# A nanobody against Halomonas ferredoxin

The starting design was a 126-residue nanobody whose three binding loops, CDR1, CDR2 and CDR3, lay against a mostly helical surface of ferredoxin from Halomonas. Every structure and binding outcome here came from computer prediction, with nothing measured in an experiment.

Target sequence: MSQPPHLTPDNVVRLRREGGLAHFPGLARPRCIDCARCSEAQRDELWRLLSYAEASAGQGGAPGADRRRFCLRVEDASGASIWSVTVAEEVVPPGLLEWWRRADIQAENGGES

Starting nanobody: EVQLVESGGGLVQAGDSLRLSCTASGRTSSLFATAWFRQAPGKEREFVSVIFALIDKTDYADSVRGRFSISADSAKNTVYLQMNSLKPEDTAVYYCAVSSKMPNLNTYRADEFNHWGQGTQVTVSS

Predicted starting complex, target first:
């Protein structure tokens, strides 16, 4: 029920780091991965990494107000969220952090035109 | 579709080593885990070892921990099981299995693995 869907070229994956003692607006902005720019093998890798993160969500330590977290979301072609999870940073697979580093940074107030 | 081919089984003496290989072909990019299971005559299939190559995670049944080592060569789509200090009680058919769903990280039940090899016989004489 909570597993991420298989990724298609129409999907966008959004990743946002939250929490911690210091607030930096640039770090709070979601980053996106446009799945149309990914190969099938890259989408499968990302899907597996999201699945590992979801499976690990209940294995982190007790939640704390100061803990840094990742909010992970998959959107369909219309921009609607079809899956999401929030996980403690310490249980995020290293490969997913690598994807986050390469992801495009989103505008904080996006959508205004 | 995924196909698995095991190799490396045989007859050895107690204290010897063997290396099993499991080579995957087909669409392997969607696989989460590769595991070894074994089945001795008259017994249920039991977990031996697992590797999640994408995240460098391995685990072992207590009965083989410290003697067996699992590894992967992603360029060859091959997973190895190095079996050292073999005992007669290790005698079994060894099966390679892969999962296309995330297995339970605390248990590795056989029903969580959805593609299986044909098995390779390992016989350890005393």
């Amino acid at each position: 029920m909570s597993q991420p869907p298989h990724l298609t070229p129409d999907n966008v994956v959004r990743l946002r780091r939250e929490g911690g003692l210091a607030h930096f607006p640039g770090l709070a902005r979601p980053r996106c991965i446009d799945c149309a720019r990914c190969s099938e093998a890259q989408r499968d890798e990302l899907w597996r990494l999201l699945s590992y993160a979801e499976a690990s969500a209940g294995q982190g330590g007790a939640p704390g107000a100061d803990r840094r977290r990742f909010c992970l979301r998959v959107e369909d072609a219309s921009g609607a969220s079809i899956w999401s999870v929030t996980v403690a940073e310490e249980v995020v697979p290293p490969g997913l952090l690598e994807w986050w580093r390469r992801a495009d940074i989103q505008a904080e107030n996006g959508g205004e035109s | 579709e995924v196909q698995l081919v095991e190799s490396g089984g045989g007859l050895v003496q107690a204290g010897d080593s063997l290396r099993l290989s499991c080579t995957a072909s087909g669409r392997t990019s969607s696989l989460f885990a590769t595991a070894w299971f074994r089945q001795a005559p008259g017994k249920e299939r039991e977990f031996v070892s697992v590797i999640f190559a994408l995240i460098d995670k391995t685990d072992y049944a207590d009965s083989v921990r410290g003697r067996f080592s699992i590894s992967a060569d992603s360029a060859k789509n091959t997973v190895y099981l190095q079996m050292n200090s073999l005992k007669p009680e290790d005698t079994a058919v060894y099966y390679c299995a892969v999962s296309s769903k995330m297995p339970n990280l605390n248990t590795y039940r056989a029903d969580e693995f959805n593609h299986w090899g044909q098995g390779t016989q390992v016989t350890v004489s005393s």

Residues are numbered sequentially along each chain, without an antibody numbering scheme. In CDR1, R27 formed salt bridges with the target's E40 and D44, S29 hydrogen-bonded to D44, and F32 rested against W47, R48 and S51. In CDR2, F52 and I55 met the target's Y52, while L54 lay against E45, R48 and L49. From CDR3, M102 reached the target's Y52 and A55, and L105 touched Q59.

Each round made one swap in the running best, and the swap was carried forward only if it improved predicted binding.

## Hydrophobic contacts in CDR1 and CDR3

The model suggested that the opening swap, F32->V, left affinity far lower than before. The phenylalanine ring had covered the target's W47, R48 and S51, and with valine the binder could not be placed with confidence. A short, branched side chain probably could not fill the space that the ring had occupied.

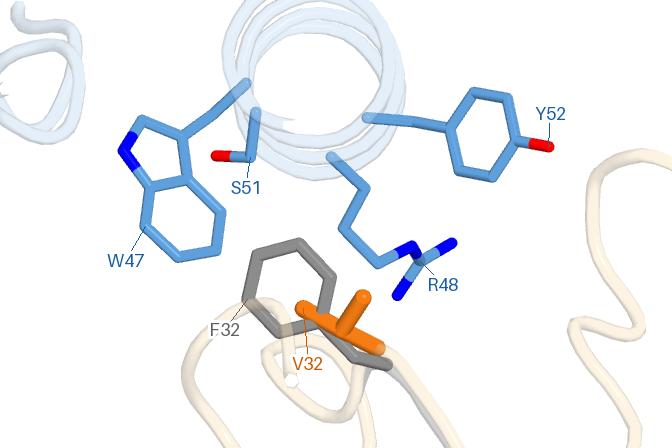
F32->V beside target residues W47, R48, S51 and Y52, with the old side chain in gray, the new one in orange and the target's residues in blue. Throughout, dashed lines are the polar contacts of just the one model drawn; the text goes by what most predictions agree on, which may be fewer bonds.

Once L105->P was made in round 2, the binder was predicted to grip the target more loosely than the running best did. Leucine had leaned on the target's Q59, whereas proline made no consistent contact. Proline has less reach and also constrains the backbone, and either property could have mattered.

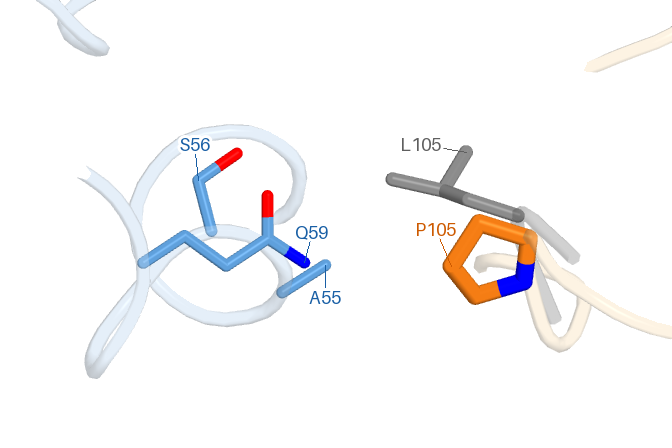
L105->P with target residues A55, S56 and Q59.

## CDR1 along the helical face

In round 3, computed affinity after S30->R stood above that of the running best. Serine had only grazed the target's D44, W47 and R48. Arginine lay against H6, D44 and W47 and formed a salt bridge with D44. Its long stem and positive tip seemed well suited to a site with an aromatic ring beside an acid. This variant became the running best.

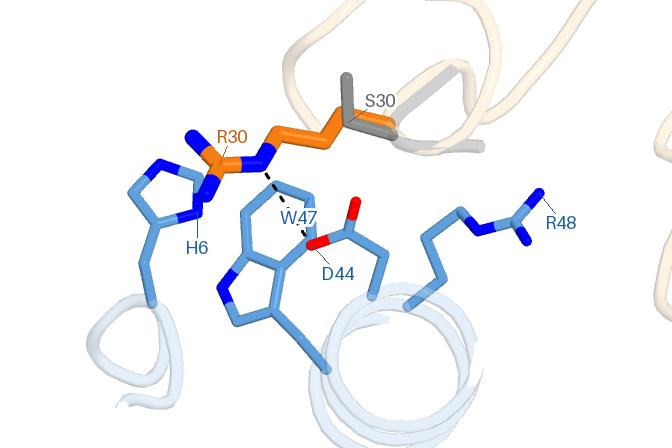
S30->R with target residues H6, D44, W47 and R48.

The L31->W variant of round 4 was predicted to be a weaker binder than the running best. Both leucine and tryptophan hydrogen-bonded to the target's R48 through the backbone, and the large ring added no contact. The contacts therefore did not explain the loss.

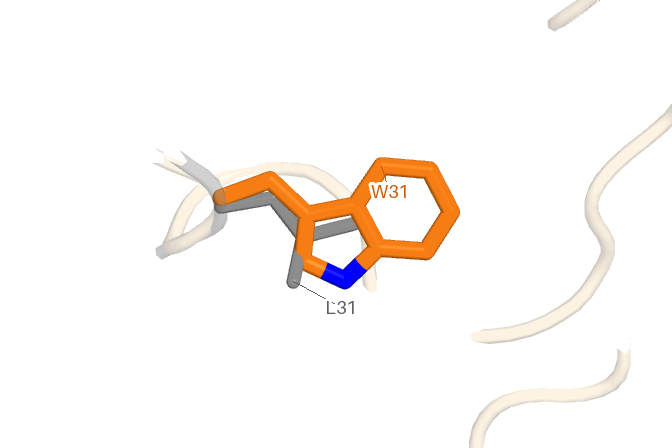
L31->W, with no target residue close enough to be drawn.

Following R30->N in round 5, modelled binding was essentially unaltered. Asparagine gave up the salt bridge and the close packing, only brushing the target's D44, W47 and R48, while the binder's S29 gained a contact with A41. That gain may have compensated, but the result cautioned against crediting round 3 to charge alone. R30 stayed.

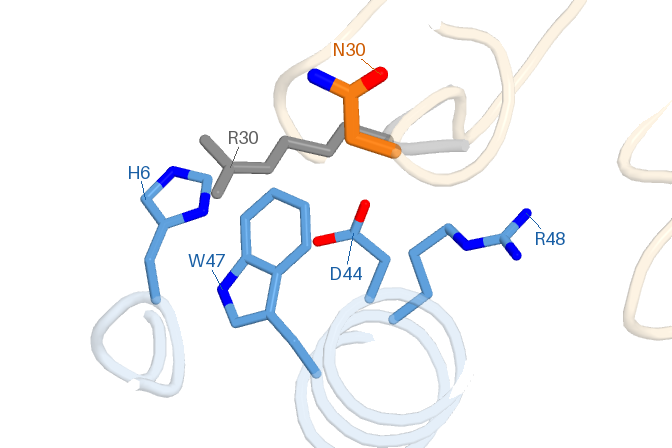
R30->N with target residues H6, D44, W47 and R48.

## CDR2 beside the target's tyrosine

With I55->L in place in round 6, the binder was expected to hold the target more tightly. Both side chains rested on the target's Y52, but the binder's A53 now made a backbone hydrogen bond to that tyrosine. Leucine branches farther from the backbone than isoleucine does, which may have let the loop settle into this arrangement. The running best now carried R30 and L55.

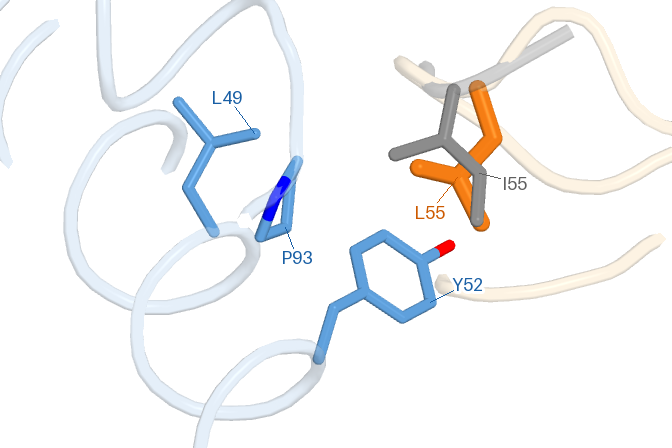
I55->L with target residues L49, Y52 and P93.

## CDR1 from the acidic patch to the aromatic residues

In round 7, the model suggested that S29->H left affinity lower than before. Histidine touched the target's A41 and D44 and kept the backbone hydrogen bond to R48, but serine's hydrogen bond to D44 was gone. The binder's R27 also lost its packing against E40 and its salt bridge with D44. The ring apparently suited this spot less well than a small hydroxyl did.

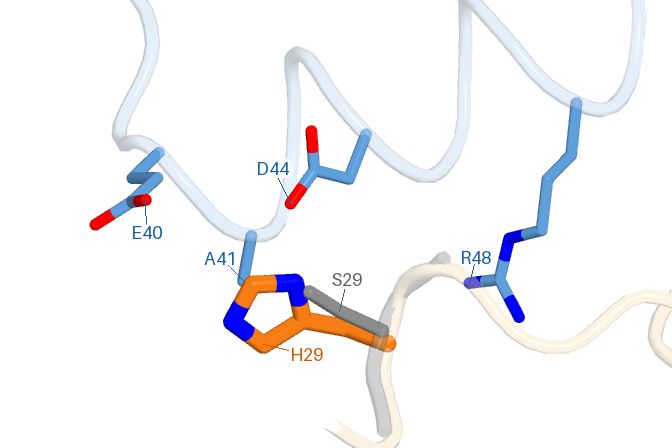
S29->H with target residues E40, A41, D44 and R48.

Once F32->W was made in round 8, the predicted grip was far looser than that of the running best. By then F32 lay against the target's W47, R48, S51 and Y52, with a backbone hydrogen bond to Y52. Tryptophan yielded no reliable model of the complex. Since a smaller and a larger side chain had both fared badly, the site seemed to need something close to phenylalanine's size and shape.

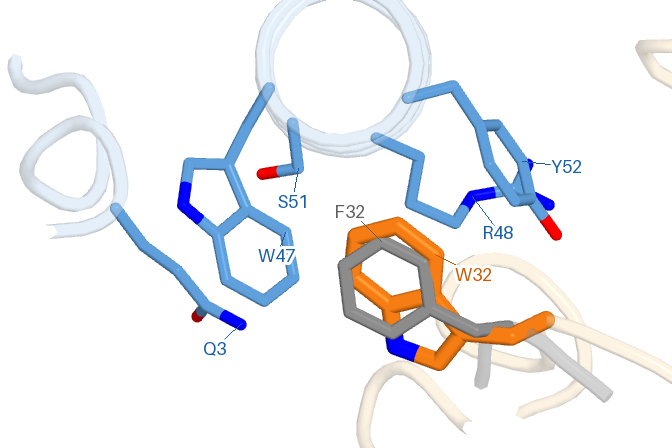
F32->W with target residues Q3, W47, R48, S51 and Y52.

## The nonpolar side chains of CDR2 and CDR3

Computed affinity after L105->S, in round 9, stood below that of the running best. In the current pose, leucine rested on the target's Y52. Serine found no lasting contact, and the binder's M102 lost touch with S51. Together with the proline result, this suggested that position 105 needed a nonpolar side chain long enough to reach the target.

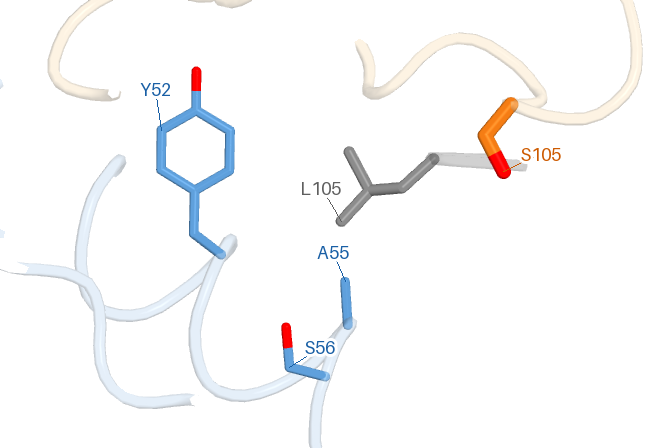
L105->S with target residues Y52, A55 and S56.

In round 10, the L54->P variant was a far weaker predicted binder than the running best. Leucine had nestled against the target's E45, R48 and L49, while proline scarcely reached the latter two. Elsewhere, the binder's R27 no longer packed against E40, nor M102 against S51. Proline probably removed useful nonpolar surface and may also have distorted the loop.

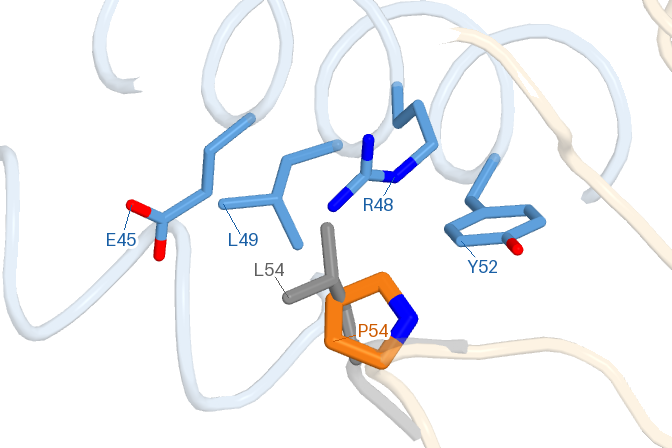
L54->P with target residues E45, R48, L49 and Y52.

Following L54->M in round 11, modelled binding was reduced. Methionine kept the contacts with the target's E45, R48 and L49 and added Y52, so the contacts alone did not account for the result. One possibility was that leucine's compact, branched shape fitted better than a flexible chain.

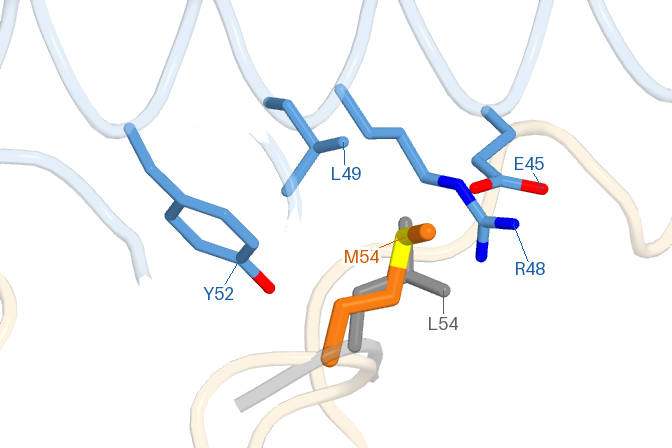
L54->M with target residues E45, R48, L49 and Y52.

With M102->Y in round 12, the binder was expected to hold the target far more loosely. Methionine had fitted among the target's Q3, S51, Y52 and A55, and the tyrosine variant had no dependable placement. A rigid ring with a polar tip may have been too bulky for a space that methionine could bend into.

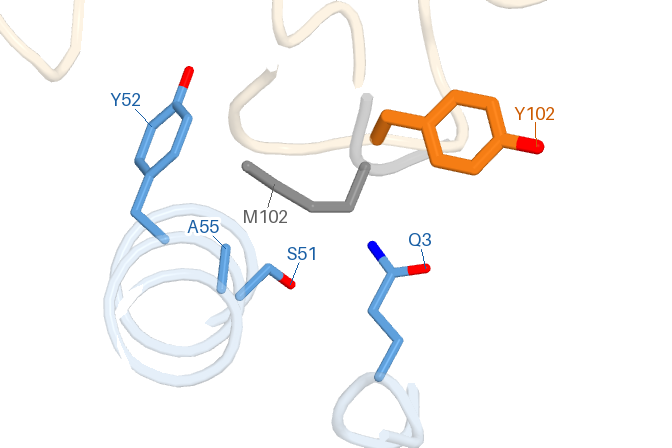
M102->Y, laid onto the earlier design's pose, with target residues Q3, S51, Y52 and A55.

## CDR1 at the acidic patch

In round 13, the model suggested that R30->K left affinity about where it was. Lysine reproduced arginine's packing against the target's H6, D44 and W47 and its salt bridge with D44, as might be expected of another long, positive side chain. The binder's R27 lost its packing against E40 and its bridge to D44 at no evident cost. R30 was retained.

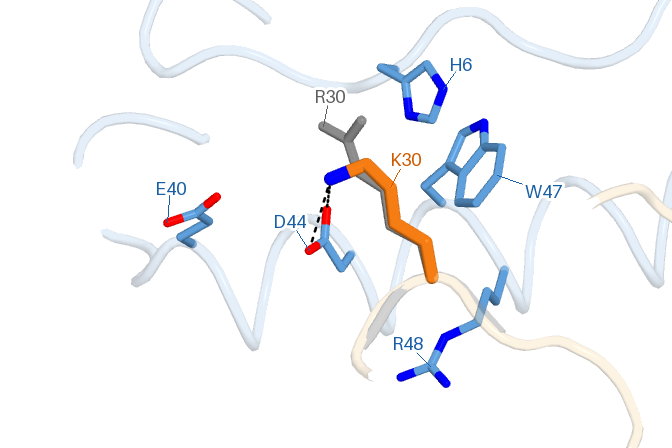
R30->K with target residues H6, E40, D44, W47 and R48.

Once R27->K was made in round 14, the binder was predicted to grip about as tightly as the running best did. Lysine kept the salt bridges with the target's E40 and D44, though it no longer packed against E40. Either positive group appeared to serve here, and R27 stayed.

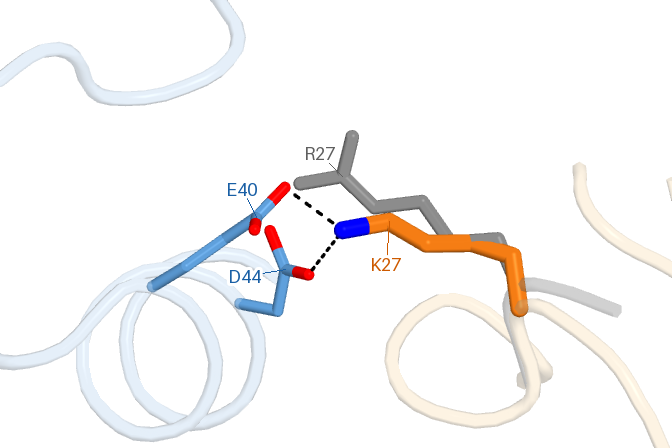
R27->K with target residues E40 and D44.

In round 15, computed affinity after S29->P stood far below that of the running best. Serine had hydrogen-bonded to the target's D44 and, through the backbone, to R48. With proline, no confident complex emerged. Proline has neither a hydroxyl nor a backbone NH, and its ring may have forced CDR1 out of shape.

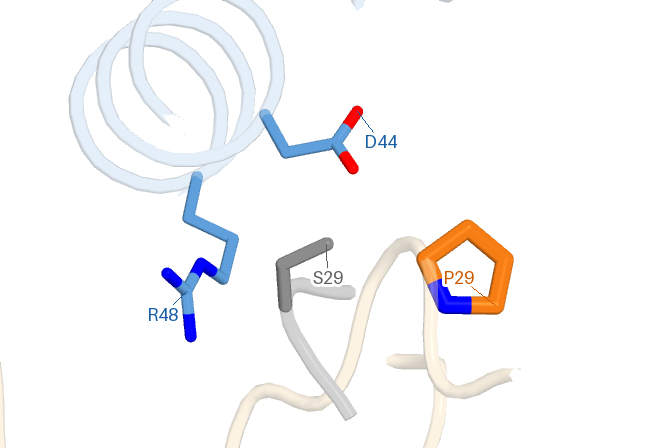
S29->P, laid onto the earlier design's pose, with target residues D44 and R48.

The S29->K variant of round 16 was predicted to be a weaker binder than the running best. Lysine touched the target's D44 and kept the backbone bond to R48, but it replaced serine's hydrogen bond to D44 with no salt bridge. The binder's R27 again lost its E40 packing and D44 bridge. Those same losses had been tolerated in round 13, so the missing serine bond seemed the likelier cause.

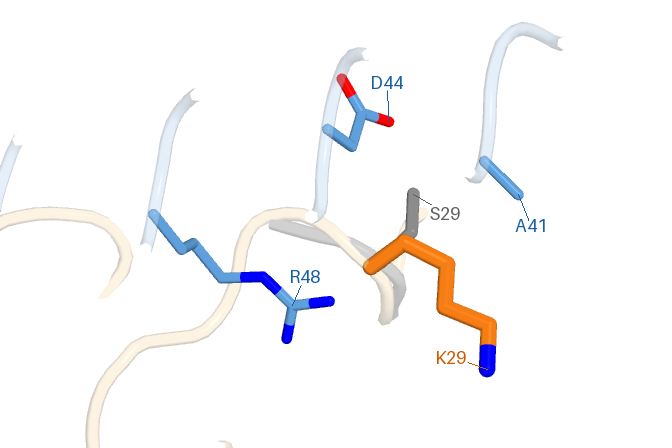
S29->K with target residues A41, D44 and R48.

## The CDR2 and CDR1 sides of the interface

Following L55->F in round 17, modelled binding was reduced. Phenylalanine touched the target's R48 and L49 as well as Y52, where leucine had met only Y52. However, the binder's F32 and A53 both lost their backbone hydrogen bonds to Y52, and F32 no longer packed against it. The larger ring seemed to gain its own contacts by disturbing the arrangement around the tyrosine.

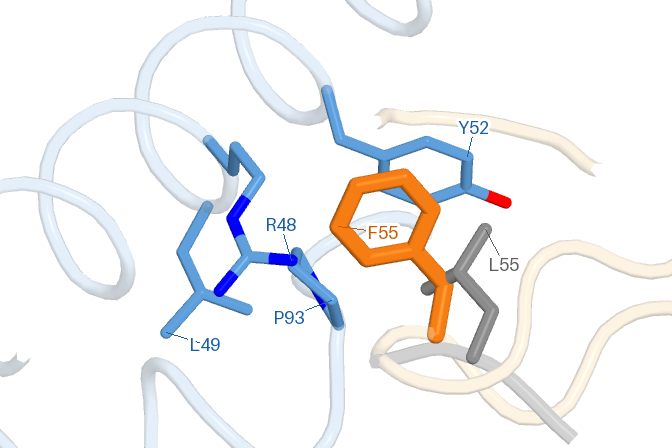
L55->F with target residues R48, L49, Y52 and P93.

With S29->R in round 18, the binder was expected to hold the target far more loosely. Arginine formed salt bridges with the target's E40 and D44, touched A41 and kept the backbone bond to R48. The binder's L54 also gained contact with Y52, and L105 and N106 with Q59. Against these gains, serine's hydrogen bond to D44 disappeared, as did R27's E40 packing and D44 bridge. Arginine may have competed with R27 for the same acids, although the contacts did not explain the size of the drop.

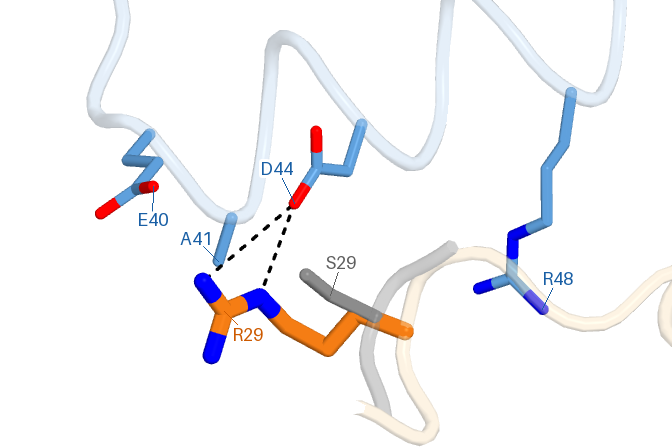
S29->R with target residues E40, A41, D44 and R48.

## What this target asked of a binder

The best design overall was the one from round 6, carrying S30->R and I55->L. Its predicted binding was far stronger than that of the starting nanobody, and its interface was modelled with confidence.

Final nanobody: EVQLVESGGGLVQAGDSLRLSCTASGRTSRLFATAWFRQAPGKEREFVSVIFALLDKTDYADSVRGRFSISADSAKNTVYLQMNSLKPEDTAVYYCAVSSKMPNLNTYRADEFNHWGQGTQVTVSS

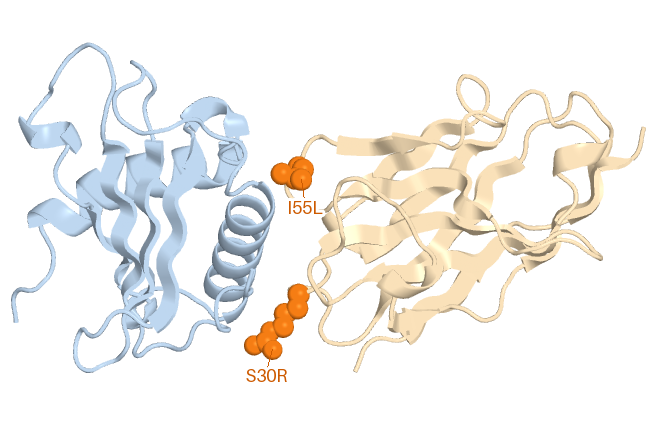
The whole final complex, with the target in pale blue, the binder in pale orange and the side chains that differ from the start as orange spheres.

At the target's acidic E40 and D44, the predictions favored a small hydrogen-bonding serine at binder position 29, flanked by long, positive side chains at 27 and 30. Arginine and lysine served about equally at both flanking positions, and asparagine was also tolerated at 30, so charge there was not essential.

Along the target's helical surface from E45 to A55, the predictions favored closely fitted hydrophobic side chains. These were phenylalanine at binder position 32, leucine at 54, 55 and 105, and flexible methionine at 102. The target's Y52 was the hub, meeting the binder's F32, L55, M102 and L105 and forming hydrogen bonds with the backbone at 32 and 53.

The predictions argued against larger rings at binder positions 31, 32, 55 and 102, shorter side chains at 32 and 105, and proline at 29, 54 and 105. They also disfavored bulk or positive charge at 29. Extra contacts from R29, M54 and F55 all came with weaker predicted binding, so preserving the existing fit appeared to matter more than touching more of the target.